User: The target is a Streptomyces peptidoglycan-binding domain-containing protein: MSVLSEGARGPEVEDLQRRLKRSLCLCYLLGPVNGVYDRNVTRAVSSYQASRKVEGDANGVYGINTRRALEAETS
The starting binder is a nanobody: QVQLQESGGGLVQSGGSLRLSCAASRNIRDIIAIGWYRQAPGNQRELVASISRRGETEYVDSVKGRFTISRDIAENTVYLQMNSLNPEDTAVYYCKGVTEESGELNDYWGKGTQVTVSS

Here is the predicted structure of the unmutated complex.
């Protein structure tokens, strides 16, 4: 199971970015899909977690609970 | 398809103001969000400000309090009012829009407009 956080790169980060855009959260709606987990992605994940009341993952970290919520919403 | 055309760029002295315009080829109420990016030489494009279809706005910290994004639905235009400009704001500014079509998000870019702030 991949936990993604600031500094991560690659196709898994691209997928996260696409899903954040599809969730229609203004926090990342205009953001790039470039496969780089920068501070803007961290802030967007944090905002997503707060708005969807995701529990169990560190703030701004894309862990199992945040992934389950986001993938369920964007499948 | 959406076409976006920027205007209003130019040369301005430090401390001055400019207003950029982004005209859309279709009703901006049908565009989920529109925003401004900028790219300085040697840097990647960075988001500056965005406005959603509902009128919600976001700004990056470096421009908060100095720039204001707004829209005129009747004119199909989004504006970026840039006040208190400094040389670090020098960049090509691009308008970007996002639409949803058949469940997919599509991004559209303008051609860009140069903003140059002299000291």
């Amino acid at each position: 199971m991949s936990v993604l956080s600031e500094g991560a790169r690659g196709p898994e980060v691209e997928d996260l970015q696409r899903r954040l855009k599809r969730s229609l959260c203004l926090c990342y709606l205009l953001g790039p899909v470039n496969g780089v987990y920068d501070r803007n992605v961290t802030r967007a994940v944090s905002s997503y977690q707060a708005s969807r009341k995701v529990e169990g993952d560190a703030n701004g970290v894309y862990g199992i609970n945040t992934r389950r919520a986001l993938e369920a919403e964007t499948s | 398809q959406v076409q976006l055309q920027e205007s209003g760029g130019g040369l301005v002295q430090s401390g001055g103001s400019l207003r950029l315009s982004c005209a859309a080829s279709r009703n901006i109420r049908d565009i989920i969000a529109i925003g401004w990016y900028r790219q300085a030489p040697g840097n990647q494009r960075e988001l500056v400000a965005s406005i959603s279809r509902r009128g919600e706005t976001e700004y990056v910290d470096s421009v908060k309090g100095r720039f204001t994004i707004s829209r005129d639905i009747a004119e199909n235009t989004v504006y970026l009012q840039m006040n208190s400009l400094n040389p670090e704001d020098t960049a090509v500014y691009y308008c970007k829009g996002v639409t949803e079509e058949s469940g997919e998000l599509n991004d559209y870019w303008g051609k860009g407009t140069q903003v140059t702030v002299s000291s």
Where do they meet?

Model: Mainly along a target loop bearing Leu26, Leu29 and Leu30. With sequential rather than antibody numbering, binder Ile32 and Ala33 cover Leu29, Ser52 and Glu58 meet Leu26, and Ala33, Tyr37, Lys96 and Val98 surround Leu30. Binder Leu105 and Asp107 engage Lys21 on a target helix. All structures and binding outcomes here are computational estimates, not measurements.

User: What does Glu56Ile/Lys96Trp do?

Model: It is predicted to impair binding, so the start remains our reference, the best design so far. In CDR3, Lys96 hydrogen-bonds to target Leu30's backbone, while CDR2's Glu56 only grazes target Leu26. Tryptophan may be too bulky, but the mutant cannot be placed reliably.

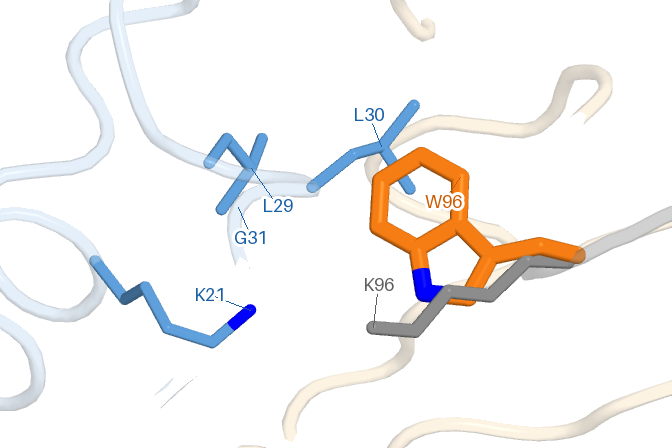
Lys96Trp is overlaid on the earlier pose near target Lys21, Leu29, Leu30 and Gly31, with old side chain gray, new orange and target blue. In every panel, a dashed line is a polar contact in that particular model; the text goes by what most predictions agree on, which may be fewer bonds.

User: And Glu58Asp/Val98Thr?

Model: Predicted binding is stronger, making this the reference. In CDR2, the shorter Asp58 keeps the contact with target Leu26 and adds a salt bridge to Arg43. In CDR3, threonine trades valine's packing against target Leu30 for a hydrogen bond to Leu29's backbone. Framework Glu46 and Leu47 also engage target Arg39 and Asn40. Either mutation could be responsible.

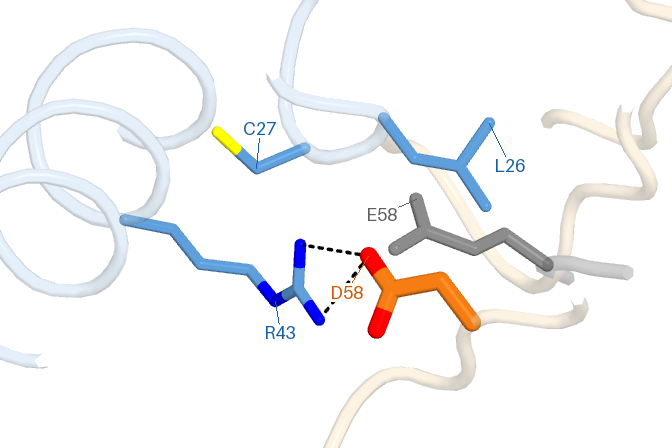
Glu58Asp appears with target Leu26, Cys27 and Arg43.

User: What about Ile32Leu/Ile34Met in CDR1?

Model: The pair is predicted to improve binding and joins the reference. Position 32 still rests against target Leu29, and 34 still skims Leu30. Binder Ser50 gains contact with target Leu26, perhaps reflecting a subtly better fit.

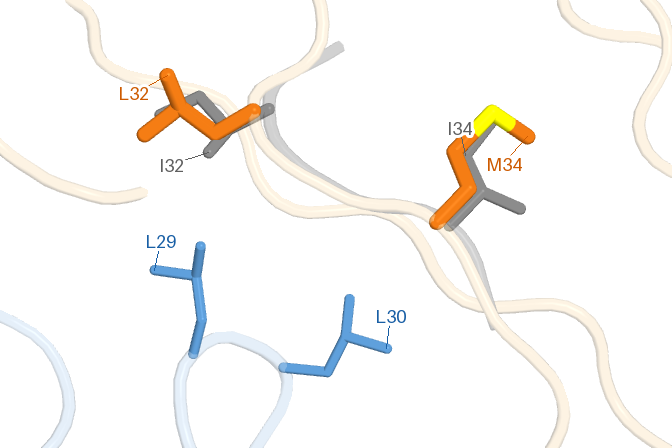
Ile32Leu/Ile34Met is shown with target Leu29 and Leu30.

User: How does Glu56Leu/Gly103Asp fare?

Model: Predicted binding is much weaker. Position 56 still grazes target Leu26, and CDR3's 103 keeps its backbone hydrogen bond to target Arg22. The cost may lie elsewhere: binder Ser50 and Ser52 lose their packing against Leu26, and binder Lys96 approaches the similarly charged target Lys21.

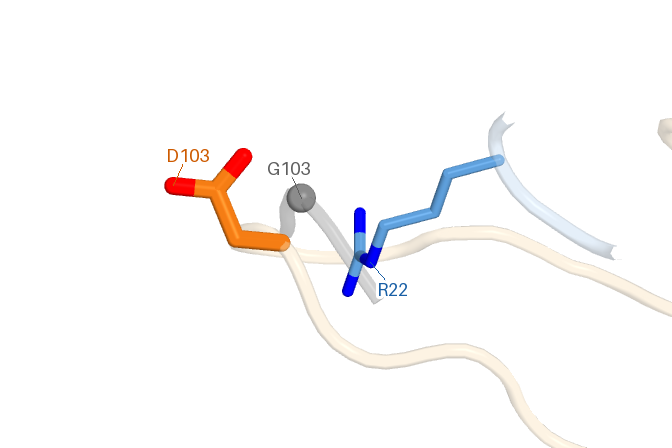
Gly103Asp appears with target Arg22.

User: And Ile31Phe/Asp58Glu?

Model: This is predicted to impair binding greatly, with no dependable pose. CDR1's Ile31 has no consistent target contact, whereas Asp58 pairs with target Arg43. Restoring glutamate may break that bridge, though phenylalanine could also contribute.

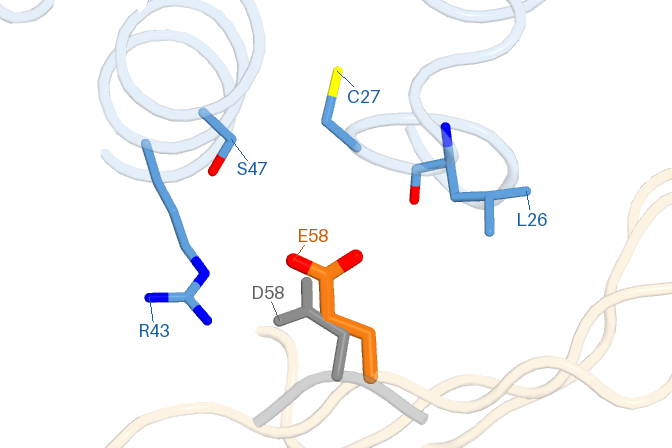
Asp58Glu is drawn with target Leu26, Cys27, Arg43 and Ser47.

User: What happens with Tyr59Val/Gly97Asn?

Model: Weaker binding is predicted. CDR2's position 59 loses its backbone hydrogen bond to target Arg43, and CDR3's 97 its faint touch on Leu30. The binder shifts, gaining contacts with target Lys21 and Arg22 that apparently cannot offset framework losses at target Asp38 and Asn40.

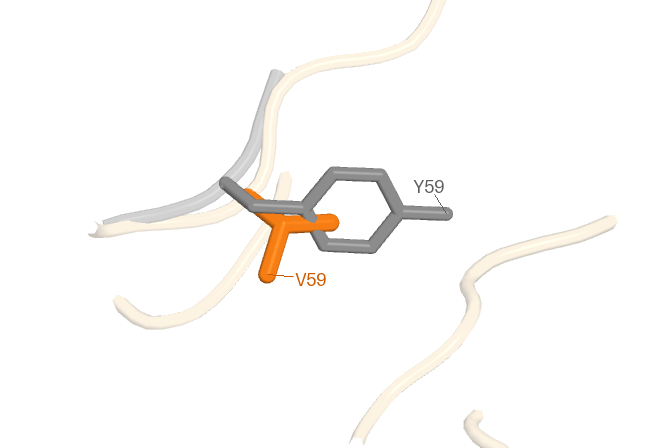
Tyr59Val is shown with the old binder overlaid on the new pose.

User: And Gly35Met/Glu56Ile?

Model: Predicted binding is far weaker, and the placement is uncertain. In the reference, CDR1's Gly35 brushes target Leu30, as Glu56 does Leu26. Methionine may not fit where glycine sits, although every mutant altering Glu56 so far also fares worse.

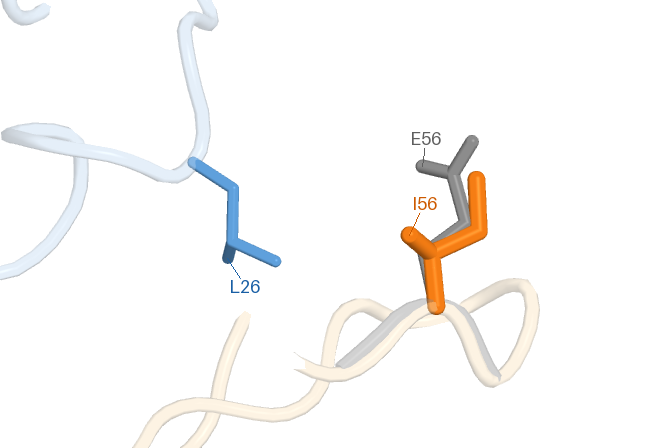
Glu56Ile is overlaid on the earlier pose beside target Leu26.

User: What about Met34Phe/Glu104Gln?

Model: It is predicted to impair binding sharply. Met34 and CDR3's Glu104 only skim target Leu30 and Arg22, respectively, and the mutant has no trustworthy pose, so contacts do not explain the loss.

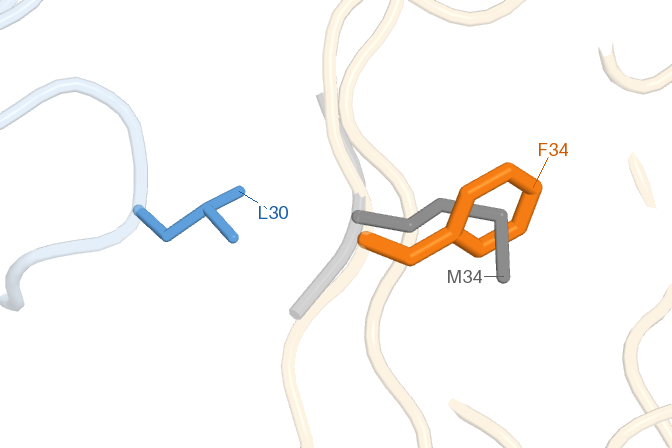
Met34Phe appears with target Leu30.

User: And Leu105Arg/Asp107Leu in CDR3?

Model: Much weaker binding is predicted, without a settled pose. Leu105 lies against target Lys21, and Asp107 forms a salt bridge with it. Removing the acid while adding a positive charge plausibly turns attraction into repulsion.

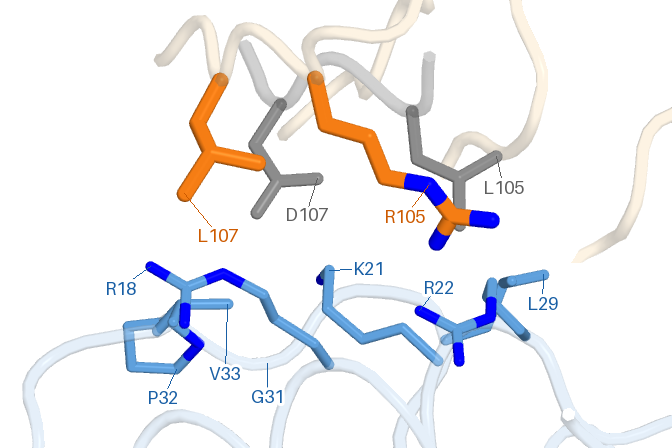
Leu105Arg/Asp107Leu is shown with target residues including Arg18, Lys21 and Arg22.

User: How about Leu32Phe/Ser52Thr?

Model: Predicted binding is much weaker. Leu32 contacts target Leu29, and CDR2's Ser52 contacts Leu26. Larger side chains may crowd these leucines, but no reliable complex emerges to show it.

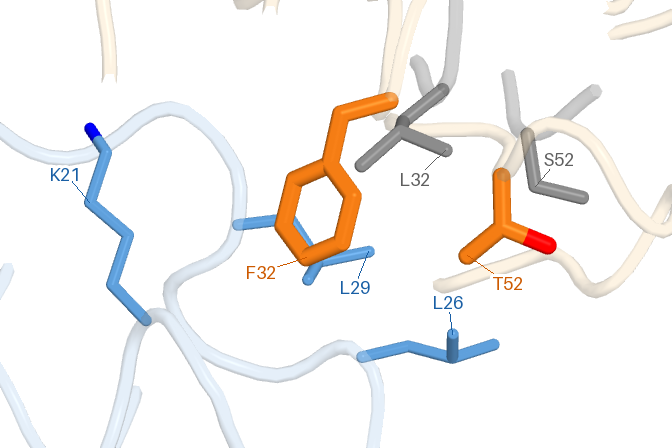
Leu32Phe/Ser52Thr appears with target Lys21, Leu26 and Leu29.

User: And Gly97Arg/Asp107Trp?

Model: These mutations are predicted to impair binding severely, leaving the pose unresolved. Tryptophan cannot reproduce Asp107's salt bridge to target Lys21, and arginine adds bulk and charge where glycine grazes Leu30. Either could be costly.

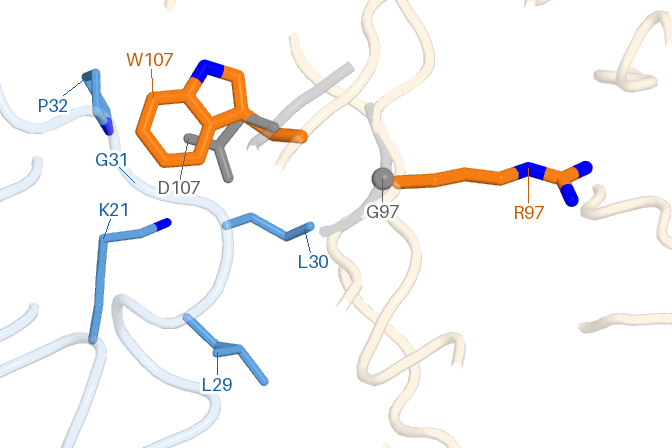
Gly97Arg/Asp107Trp is overlaid on the earlier pose near target Lys21, Leu29 and Leu30.

User: What does Lys96Gln/Leu105Gln do?

Model: It makes predicted binding far weaker, with no convincing placement. Lys96 holds target Leu30, and Leu105 leans on Lys21. Polar glutamines may cover those residues' hydrocarbon surfaces poorly.

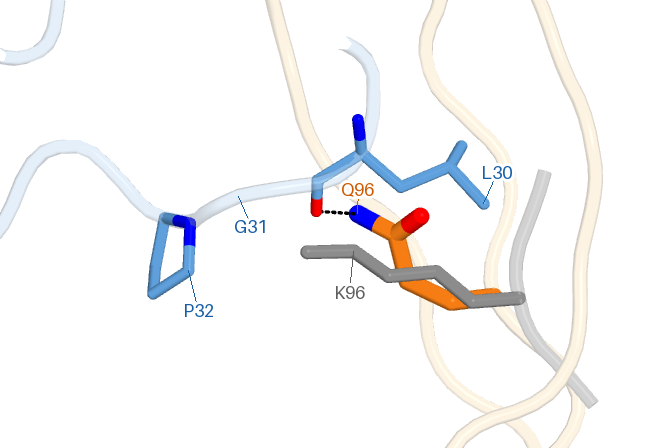
Lys96Gln is drawn with target Leu30, Gly31 and Pro32.

User: And Thr98Gln/Asp107Asn?

Model: Binding is predicted to be much weaker, and the new contacts are uncertain. Glutamine may be too long for Thr98's hydrogen bond to target Leu29, while asparagine lacks the charge that pairs with Lys21.

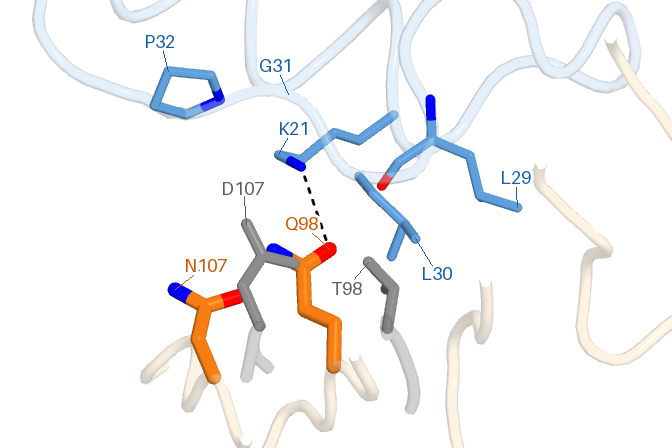
Thr98Gln/Asp107Asn appears with target Lys21 and Leu29 through Pro32.

User: What about Lys96Ser/Leu105Phe?

Model: This mutant is predicted to improve binding greatly and becomes the reference. Ser96 gives up lysine's hydrogen bond and packing, scarcely reaching target Leu30. Phe105 spreads across target Lys21, Arg22 and Leu24, where leucine covers only Lys21. The broad ring may help, as may removing a positive charge near Lys21; their effects are not separated.

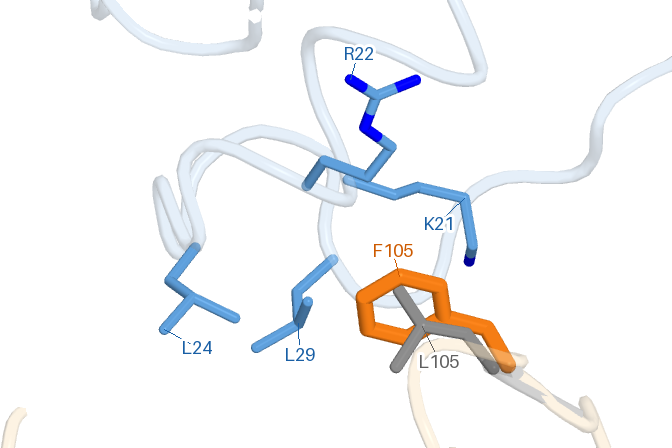
Leu105Phe is shown with target Lys21, Arg22, Leu24 and Leu29.

User: And Ser96Lys/Thr98Ala?

Model: Against the new reference, predicted binding is far weaker. Lys96 recovers its hold on target Leu30, but alanine lacks the hydroxyl for bonding to Leu29's backbone, and framework contacts with target Asp38 and Asn40 are lost. Restoring one hydrogen bond apparently does not compensate.

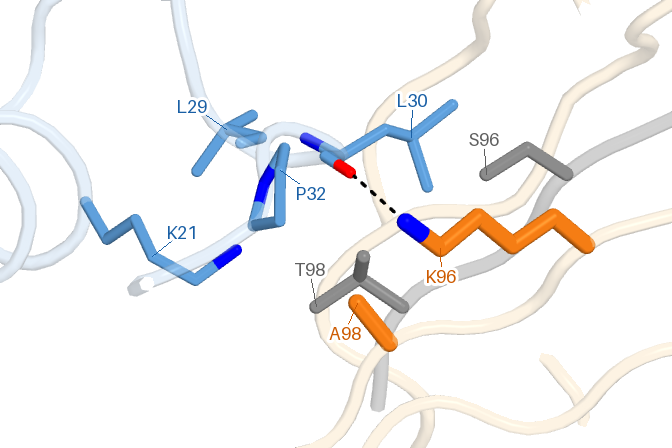
Ser96Lys/Thr98Ala appears with target Lys21, Leu29, Leu30 and Pro32.

User: How does Ser96Ile/Gly97Leu fare?

Model: It is predicted to impair binding substantially. Ile96 gains packing against target Leu30, while Leu97 loses glycine's light touch there. Framework Gln44 and Glu46 let go of target Asp38 and Arg39, suggesting that the added bulk disturbs the wider fit.

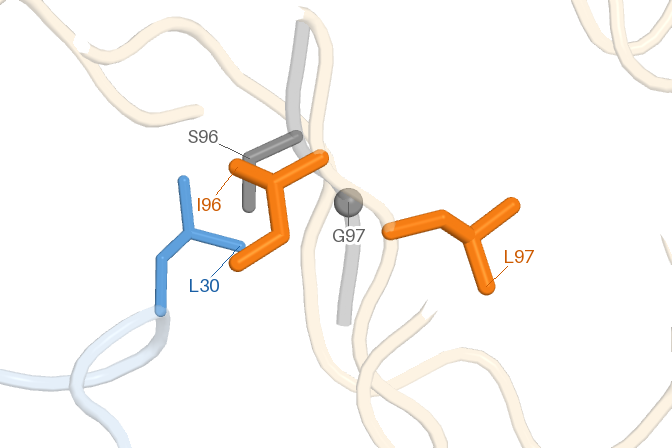
Ser96Ile/Gly97Leu is drawn with target Leu30.

User: And Ile51Leu/Asp58Asn in CDR2?

Model: Predicted binding is weaker. Position 51 still grazes target Leu26. Neutral Asn58 stays against Leu26 but loses the Arg43 salt bridge, and binder Tyr59's backbone bond to that arginine also goes. Charge probably matters here, though the mutation is not isolated.

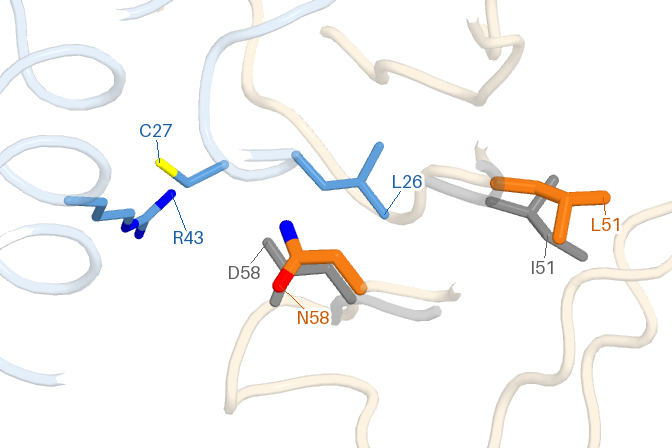
Ile51Leu/Asp58Asn appears with target Leu26, Cys27 and Arg43.

User: Which design is best overall?

Model: The one carrying Ile32Leu/Ile34Met/Glu58Asp/Lys96Ser/Val98Thr/Leu105Phe, with a confidently modelled interface and far stronger predicted binding than the start: QVQLQESGGGLVQSGGSLRLSCAASRNIRDILAMGWYRQAPGNQRELVASISRRGETDYVDSVKGRFTISRDIAENTVYLQMNSLNPEDTAVYYCSGTTEESGEFNDYWGKGTQVTVSS

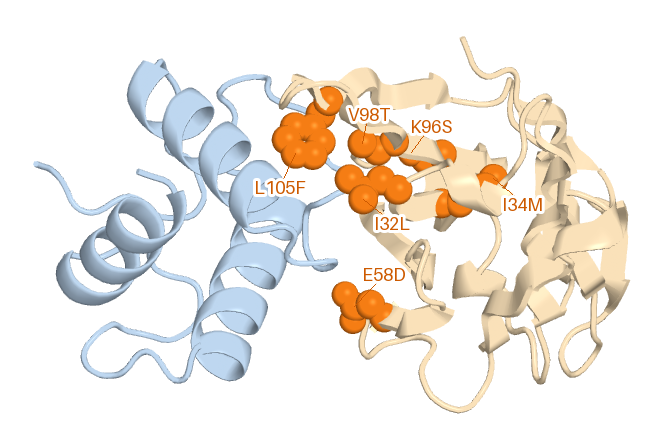
The final complex shows the target in pale blue and the binder in pale orange, with mutated side chains as orange spheres.

User: What does this target want from a binder?

Model: The predictions favor covering its loop leucines and pairing the surrounding positive charges with acids. Binder Leu32, Ala33 and Tyr37 supply nonpolar surface for target Leu29 and Leu30, small serines at 50 and 52 meet Leu26, and Thr98 offers a hydroxyl to the loop's backbone. Binder Asp58, Asp107 and Glu46 pair with target Arg43, Lys21 and Arg39, respectively, while framework residues 44 to 47 hold target Asp38 through Asn40. An aromatic ring at 105 is favored together with a small serine at 96.

Because the mutations come in pairs, the warnings are inferences: the predictions disfavor removing the acids at binder positions 56, 58 and 107, replacing Thr98, or adding bulk at 35, 96 and 97 around target Leu30.